# Designing an antibody against the sheet face of a fungal BolA-like protein

The site on this fungal BolA-like protein posed a problem of mixed chemistry. Its strands displayed hydrophobic side chains among polar glutamines, and the adjoining loops added an aspartate, a histidine and exposed backbone. An antibody Fv had to cover nonpolar surface while leaving those polar groups with partners or water.

Target sequence: MLARLRPRSLRFYSTPSPPSGLSNNERALYQKLAKRFSPTALNVQDVSGGCGDFYAIVIASDEFKGLSKIKQHKLVNSALAEEIKSMHGLQLQTMLPGGK

Starting Fv: VH: QVQLVQSGAEVKKPGASVKVSCKAFGYTFTSHAMHWVRQAPGQGLEWVGWISPGGDKTNYAQKFQGRVTMTRDTSISTAYMELSRLRSDDTAVYYCARQGYRTVNLDIWGQGTMVTVSS VL: DIQMTQSPSSVSASVGDRVTIACRASESVLFLLNWYQQRPGKAPQLLIYAADNLHSGVPSRFSGSGSGTDFTLTINSLQPEDFATYYCQQAVKRPWTFGGGTKLEIK

In silico complex, binder last:
């Protein structure tokens, strides 16, 4: 309805650039999630001491609007279906832009 | 029922070694990493290290590096921690604790093994 | 290593009280902050994981909140069985580190 009044301002809320120092595996996950969800916040961290077995992911995206927390997690898990096969664990936090 | 049962209390002299066992029941042993955490009398909790679900990786807190060895025997669902060159400040209760399935928490703890190091 | 600081180190409270325990990390631990309860003479037990998730079987009077470096455990309507020592623990970097503990005593 009023969305057309804000198109240029939305253009400046870009997906965060990958932080420097990501491992190859962290960067691959980061880039895949950035492409799929156009997140307003994204953090991907190997929490297995560099083994690539356990990841913690924080992701904020408009793609999560109207979804229960369970459905938000399913959406992320589906996007990472192949990568999850080689993980021993994944801790996931999903939210709406602005921390909701 | 899911539980971890540890070997009994040990009394050791300085310079000796101790090997504590931790037998797992009621879950798929090879799906979970095992951690070891100690608690000196009247003190807080201190992480000693961990061993991967398959036993091929270990990681130890720096203060124990070179003195601790963690192993596991998947045929009998048992994890071990061996601490060498014991000194009096190693006196503590030693806990094994299971890492939760596909998470980063300690969801099942053994009952603890008191190791007393005295001259 | 990530330093974990709990406050207060002890608190005296009555049954029915609301108690709040703080945990502060020396650097961000994201949301990977766990809480454990230890009753006298017993092994620790997982209470809350990933900042705000109650472990199976934990009463709803317990809640966790926070992210980054500042976290809180809240106990609403304190019960006699809640008098114990509480530890926070970060799981983002090895070595995993615990707070110094908060002893909750009956007033």
């Amino acid at each position: 309805m009023l969305a057309r009044l804000r198109p240029r301002s939305l253009r400046f809320y870009s997906t965060p650039s990958p932080p420097s120092g990501l491992s190859n595996n962290e960067r691959a996950l980061y880039q895949k999630l950035a492409k799929r969800f156009s997140p307003t916040a994204l953090n991907v961290q190997d929490v297995s001491g560099g083994c690539g077995d356990f990841y913690a992911i924080v992701i904020a995206s408009d793609e999560f609007k109207g979804l229960s927390k369970i459905k938000q997690h399913k959406l992320v898990n589906s996007a990472l279906a192949e990568e999850i096969k080689s993980m021993h664990g994944l801790q996931l936090q999903t939210m709406l832009p602005g921390g909701k | 029922q899911v539980q971890l049962v540890q070997s009994g209390a040990e009394v050791k002299k300085p310079g000796a070694s101790v090997k504590v066992s931790c037998k797992a029941f009621g879950y798929t042993f090879t799906s979970h990493a095992m951690h070891w955490v100690r608690q000196a009398p009247g003190q807080g909790l201190e992480w000693v290290g961990w061993i991967s679900p398959g036993g091929d990786k270990t990681n130890y807190a720096q203060k124990f590096q070179g003195r601790v060895t963690m192993t596991r025997d998947t045929s009998i669902s048992t994890a071990y921690m061996e601490l060498s060159r014991l000194r009096s400040d190693d006196t503590a209760v030693y806990y094994c604790a299971r890492q939760g399935y596909r998470t980063v928490n300690l969801d099942i703890w053994g009952q603890g093994t008191m190791v007393t190091v005295s001259s | 290593d990530i330093q974990m600081t709990q406050s207060p180190s002890s608190v005296s409270a009555s049954v029915g009280d609301r108690v709040t325990i703080a945990c502060r990390a020396s650097e961000s631990v994201l949301f990977l902050l766990n809480w454990y309860q230890q009753r006298p003479g017993k092994a620790p037990q997982l209470l809350i994981y990933a900042a705000d998730n109650l472990h199976s079987g934990v009463p709803s009077r317990f809640s966790g909140s926070g992210s980054g470096t500042d976290f809180t455990l809240t106990i609403n309507s304190l019960q006699p069985e809640d008098f114990a020592t509480y530890y926070c623990q970060q799981a983002v970097k090895r070595p995993w580190t615990f707070g110094g503990g908060t002893k909750l005593e009956i007033k």

Numbering is sequential along each chain, rather than by an antibody scheme. All structures and binding effects here were model predictions, and experiments might show something different. Each variant was made from, and compared with, the best design at that point, called the incumbent.

## The CDR-H3 loop

The first variant combined heavy-chain Arg102 to Ser in CDR-H3 with light-chain Leu32 to Ile in CDR-L1. Predicted binding was reduced. Arg102 had hydrogen-bonded to the backbone of target Ile84, Met87 and Leu90, while Leu32 had rested against target Val47, Ala56 and Gln91. The variant could not be placed reliably on the target. Serine's shorter reach or isoleucine's different branching could have been responsible, and neither substitution was kept.

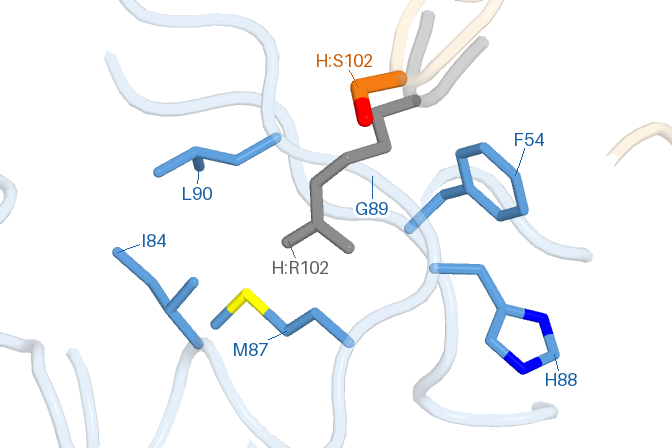
Heavy-chain Arg102 (gray) to Ser (orange), overlaid on the earlier pose, with target residues including Ile84, Met87 and Leu90 in blue. Here and below, any dashes link polar atoms that lie close in one sampled model; the text follows the consensus of the predictions, so the two can differ.

Heavy-chain Val104 to Leu, in the same loop, was computed to be favorable and became the incumbent. Valine had contacted target Phe54 and Gln91; leucine kept both and also reached Gly89, suggesting that the longer hydrophobic side chain filled the space better. Elsewhere, heavy-chain Trp50 gained packing against target Asp53, Phe54 and His88, while heavy-chain Arg102 lost its hydrogen bond to Met87 and its packing against His88 and Gly89.

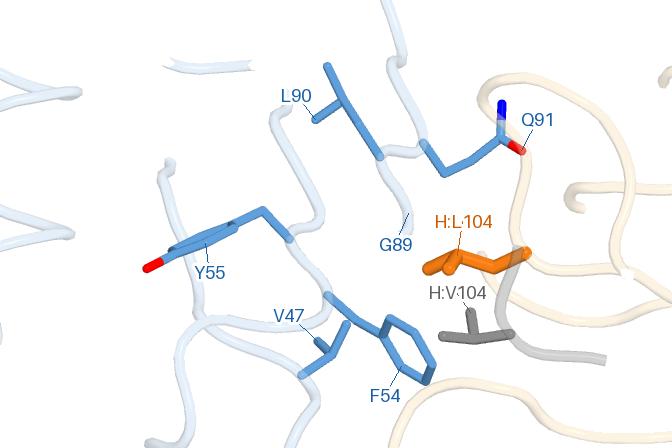
Heavy-chain Val104 to Leu, beside target Phe54, Gly89 and Gln91.

## The light chain and the target strands

Light-chain Trp96 to Phe, in CDR-L3, gave a much poorer predicted binder. Tryptophan had lain against target Phe54, and with phenylalanine no dependable binding pose emerged. An aromatic ring alone was apparently insufficient, perhaps because the larger indole also supported neighboring loops.

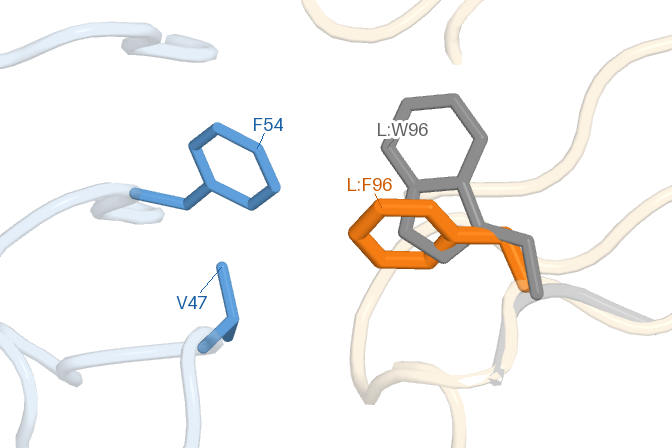
Light-chain Trp96 to Phe, overlaid on the earlier pose, near target Val47 and Phe54.

Light-chain Phe31 to Ala, in CDR-L1, came out far behind in the prediction. The phenyl ring had spanned target Ala56, Val58, Gln91, Leu92 and Gln93, whereas the alanine variant's placement was uncertain. A methyl group probably left too much of this sheet surface uncovered.

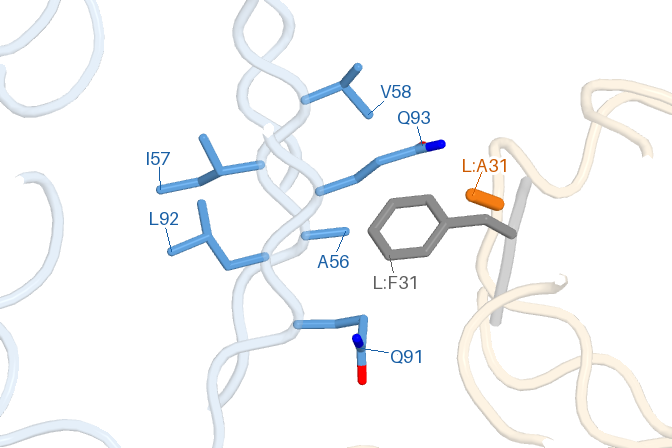
Light-chain Phe31 to Ala, with target Ala56, Val58, Gln91 and Gln93.

Pairing heavy-chain Gly54 to Ser in CDR-H2 with light-chain Val92 to Thr in CDR-L3 left predicted binding essentially unchanged. Neither glycine nor serine made a persistent target contact. Val92 had packed against target Val47, while the similarly shaped but more polar threonine only grazed Gln45 and Val47. The incumbent was retained.

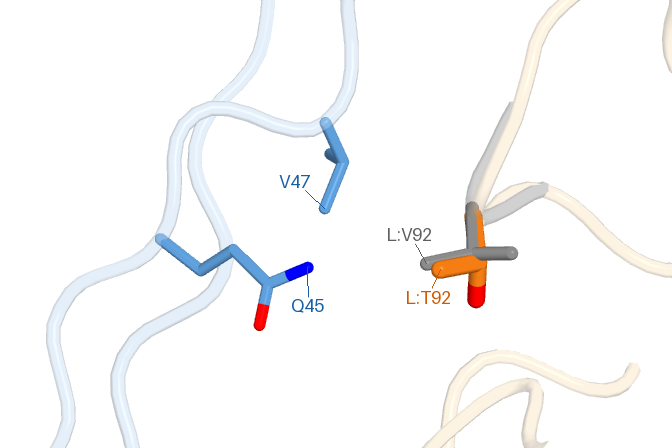
Light-chain Val92 to Thr, near target Gln45 and Val47.

Light-chain Leu30 to Tyr together with Phe31 to Ile, both in CDR-L1, was computed to be strongly unfavorable. Leu30 had only brushed target Gln45, Val47 and Ala56, next to the broad footprint of Phe31. No trustworthy pose was found for the variant. Isoleucine lacks a flat ring to lay across the strands, although the added bulk of tyrosine could also have mattered.

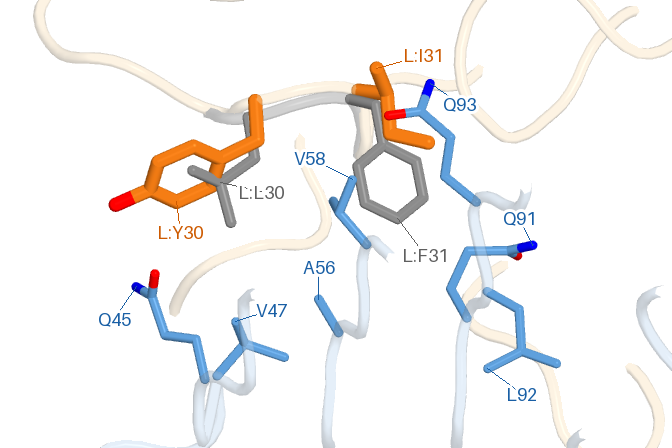
Light-chain Leu30 to Tyr and Phe31 to Ile, overlaid on the earlier pose, with target Gln45, Ala56, Val58 and Gln91.

With light-chain Leu30 to Ile and Phe31 to Glu, predicted binding was greatly reduced. The same contacts were at stake, and the pose was again unresolved. Placing a carboxylate over target Ala56 and Val58 would plausibly carry a desolvation cost, but the two substitutions were not separated.

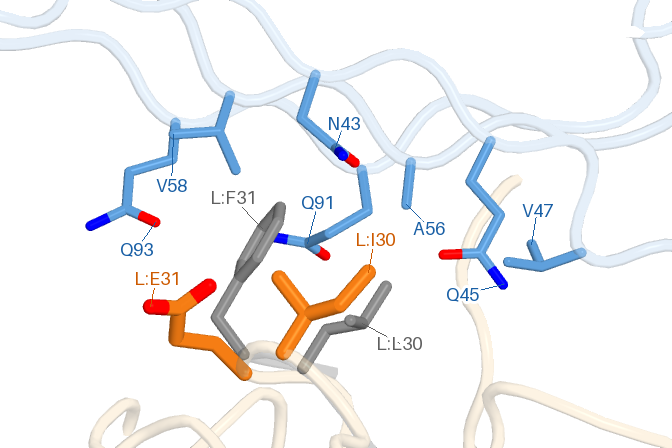
Light-chain Leu30 to Ile and Phe31 to Glu, with target Gln45, Ala56, Val58 and Gln93.

Light-chain Leu30 to Phe, on its own, was a far poorer predicted binder. The ring packed against target Gln45, and heavy-chain Arg102 regained hydrogen bonds to the backbone of target Ile84 and Met87. However, heavy-chain Trp50 lost its contacts with target Asp53, Phe54 and His88. Extra bulk at this edge may have disturbed packing across the interface, though the contacts did not fully explain so large an effect.

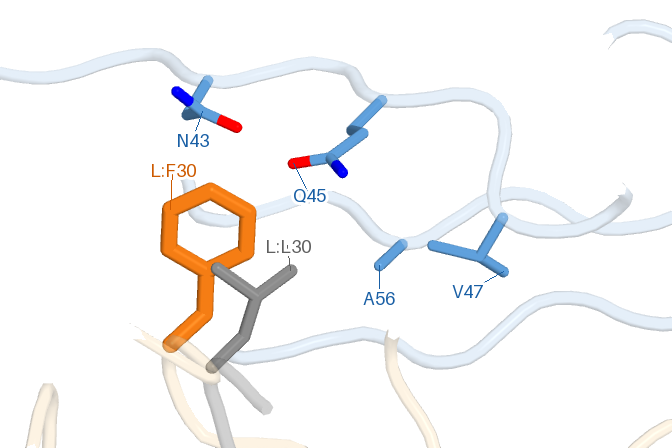
Light-chain Leu30 to Phe, near target Asn43, Gln45, Val47 and Ala56.

Light-chain Val92 to Thr, this time alone, came out about level in the prediction and was not carried forward. Packing against target Val47 dwindled to a glancing touch, suggesting that this contact contributed little.

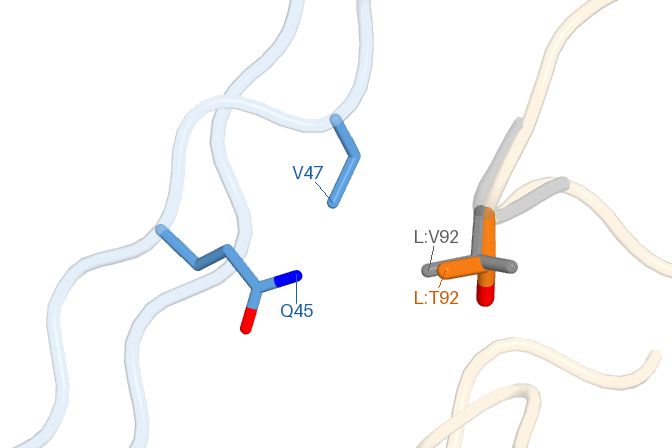
Light-chain Val92 to Thr, with target Gln45 and Val47.

## The target loops and the neighboring sheet

Heavy-chain Trp50 to Glu in CDR-H2, with heavy-chain Gln99 to Tyr in CDR-H3, was computed to be unfavorable. Trp50 had covered target Asp53, Phe54 and His88, but glutamate found no stable contact. Gln99 had hydrogen-bonded to the His88 backbone, whereas tyrosine merely skimmed Phe54. The pose shifted, and heavy-chain Lys57 exchanged its salt bridge with target Asp53 for packing against Cys51. Lost aromatic packing, the missing hydrogen bond or repulsion from Asp53 could each have contributed.

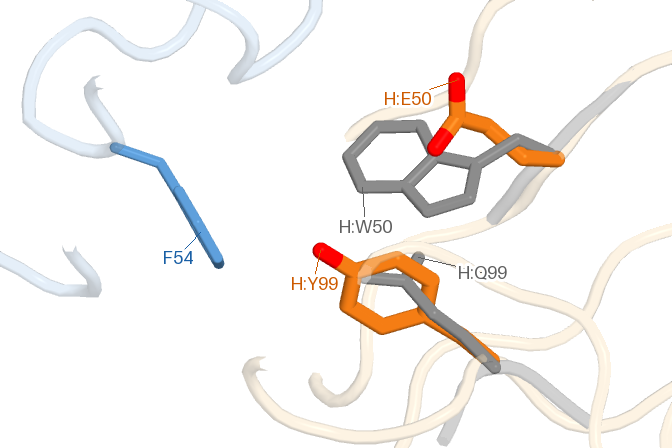
Heavy-chain Trp50 to Glu and Gln99 to Tyr near target Phe54, with the old binder overlaid on the new pose.

Light-chain Phe31 to Tyr, combined with light-chain Arg94 to Lys in CDR-L3, sharply reduced predicted binding. Tyrosine hydrogen-bonded to the backbone of target Ile57 and Gln91 but no longer packed against Ala56 or Leu92. Arg94 had formed a salt bridge with target Asp53, bonded to the Ser48 backbone and leaned on Phe54; lysine only brushed Ser48. Conserving the charge thus did not conserve arginine's contacts, although either substitution might have driven the result.

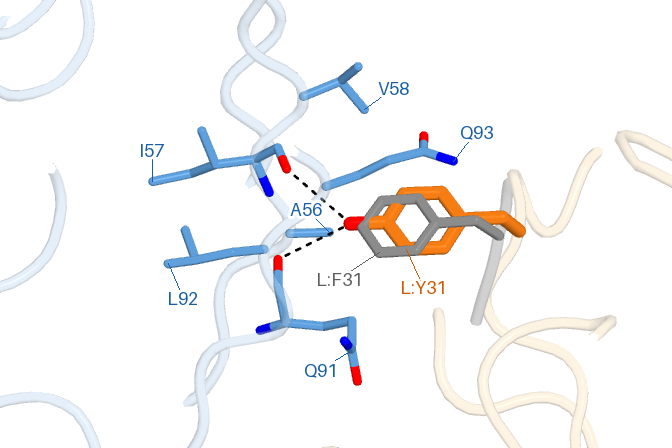
Light-chain Phe31 to Tyr, with target Ile57, Val58, Gln91 and Gln93.

Heavy-chain Trp50 to Gln with light-chain Leu30 to Gln came out behind in the prediction. Gln50 contacted target Cys51 in place of the tryptophan's partners, and Gln30 hydrogen-bonded to target Asn43 and Gln45. The pose moved, breaking the salt bridge from heavy-chain Lys57 to Asp53 and the hydrogen bond from heavy-chain Gln99 to His88. Both variants lacking Trp50 had shifted similarly, hinting that its ring helped seat the heavy chain.

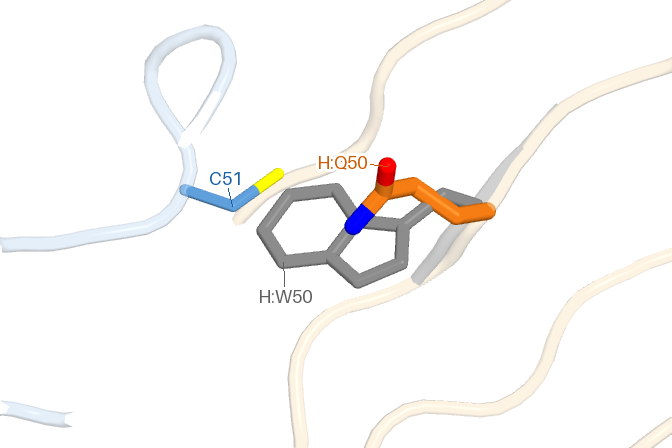
Heavy-chain Trp50 to Gln near target Cys51, with the old binder overlaid on the new pose.

After heavy-chain Leu104 to Val and light-chain Arg94 to His, predicted binding was roughly unchanged, and the incumbent stayed. Valine gave up target Gly89, while histidine sat against target Ser48 and Gly49 without the Asp53 salt bridge. In a shifted pose, heavy-chain Arg102 recovered packing against target His88 and Gly89. That rearrangement may have offset the losses, so neither Leu104 nor Arg94 appeared indispensable.

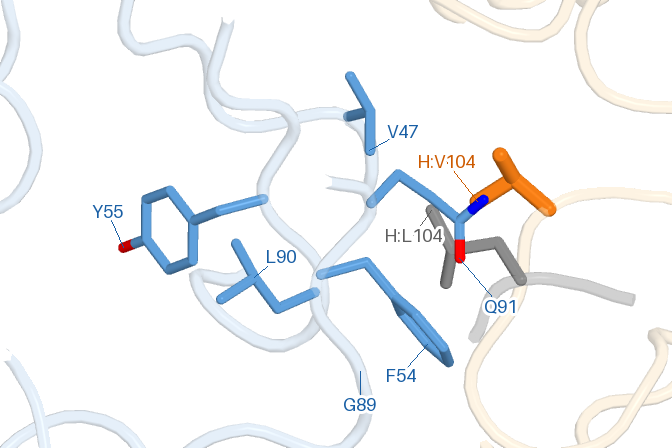
Heavy-chain Leu104 to Val, beside target Phe54, Gly89 and Gln91.

Heavy-chain Pro53 to Glu and Gly54 to Ser, both in CDR-H2, improved predicted binding, and this variant became the incumbent. Proline had packed against target His88, whereas glutamate hydrogen-bonded to it, a natural pairing for a carboxylate and a histidine. Ser54 made no lasting target contact and had earlier appeared in a neutral variant. Glu53 was therefore the likelier contributor, though it was never tested alone.

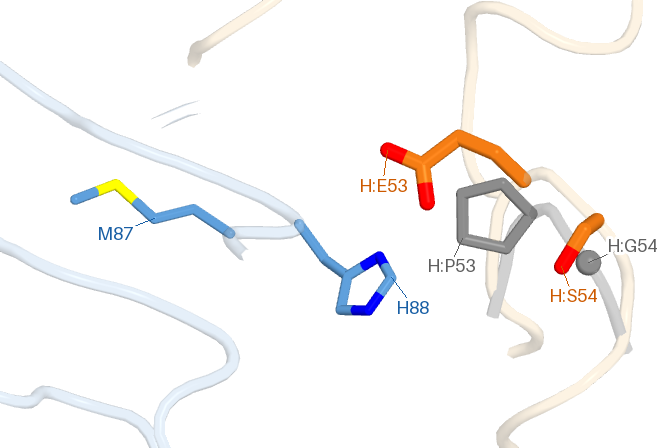
Heavy-chain Pro53 to Glu and Gly54 to Ser, near target Met87 and His88.

Heavy-chain Thr103 to Val in CDR-H3, with light-chain Phe31 to Trp, was computed to be about neutral and was not adopted. Like threonine, valine made only marginal contact with target Gly89, Leu90 and Gln91. Tryptophan preserved the phenylalanine's footprint and added target Ile57, consistent with this patch accepting a larger, mostly nonpolar ring. New hydrogen bonds from the CDR-H3 backbone to Leu90 and Gln91 brought no evident net gain.

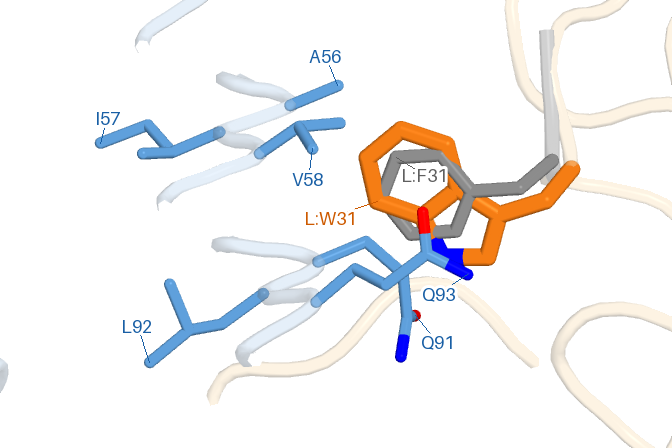
Light-chain Phe31 to Trp, with target Ala56, Ile57, Val58, Gln91, Leu92 and Gln93.

## The whole interface

The best design carried heavy-chain Pro53 to Glu, Gly54 to Ser and Val104 to Leu, with the light chain unaltered. It was a far better predicted binder than the starting Fv, and its interface was modelled with confidence.

Final Fv: VH: QVQLVQSGAEVKKPGASVKVSCKAFGYTFTSHAMHWVRQAPGQGLEWVGWISESGDKTNYAQKFQGRVTMTRDTSISTAYMELSRLRSDDTAVYYCARQGYRTLNLDIWGQGTMVTVSS VL: DIQMTQSPSSVSASVGDRVTIACRASESVLFLLNWYQQRPGKAPQLLIYAADNLHSGVPSRFSGSGSGTDFTLTINSLQPEDFATYYCQQAVKRPWTFGGGTKLEIK

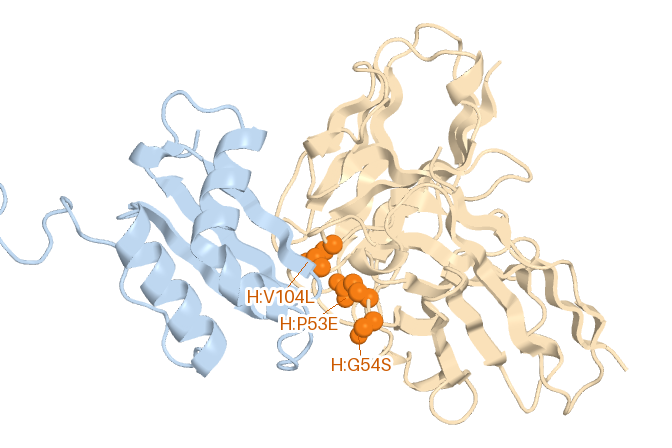
The final complex, with the target in pale blue, the binder in pale orange and side chains that differ from the start as orange spheres.

On the sheet, the predictions favored a broad, nonpolar aromatic ring at light-chain position 31, lying over target Ala56, Val58 and Gln91 to Gln93, with light-chain Leu32 alongside. Around target Phe54, they favored tryptophans at light-chain 96 and heavy-chain 50, plus an aliphatic residue at heavy-chain 104, where leucine beat valine in the direct comparison. At the loops, the preferred design supplied polar partners: heavy-chain Glu53 and Gln99 for target His88, and heavy-chain Lys57 and light-chain Arg94 for target Asp53.

The predictions argued most clearly against shrinking light-chain Phe31 or Trp96, or placing phenylalanine at light-chain 30. Paired substitutions also cautioned against polar replacements for light-chain Phe31 or heavy-chain Trp50. Overall, they favored adding hydrogen bonds only where the aromatic packing stayed intact.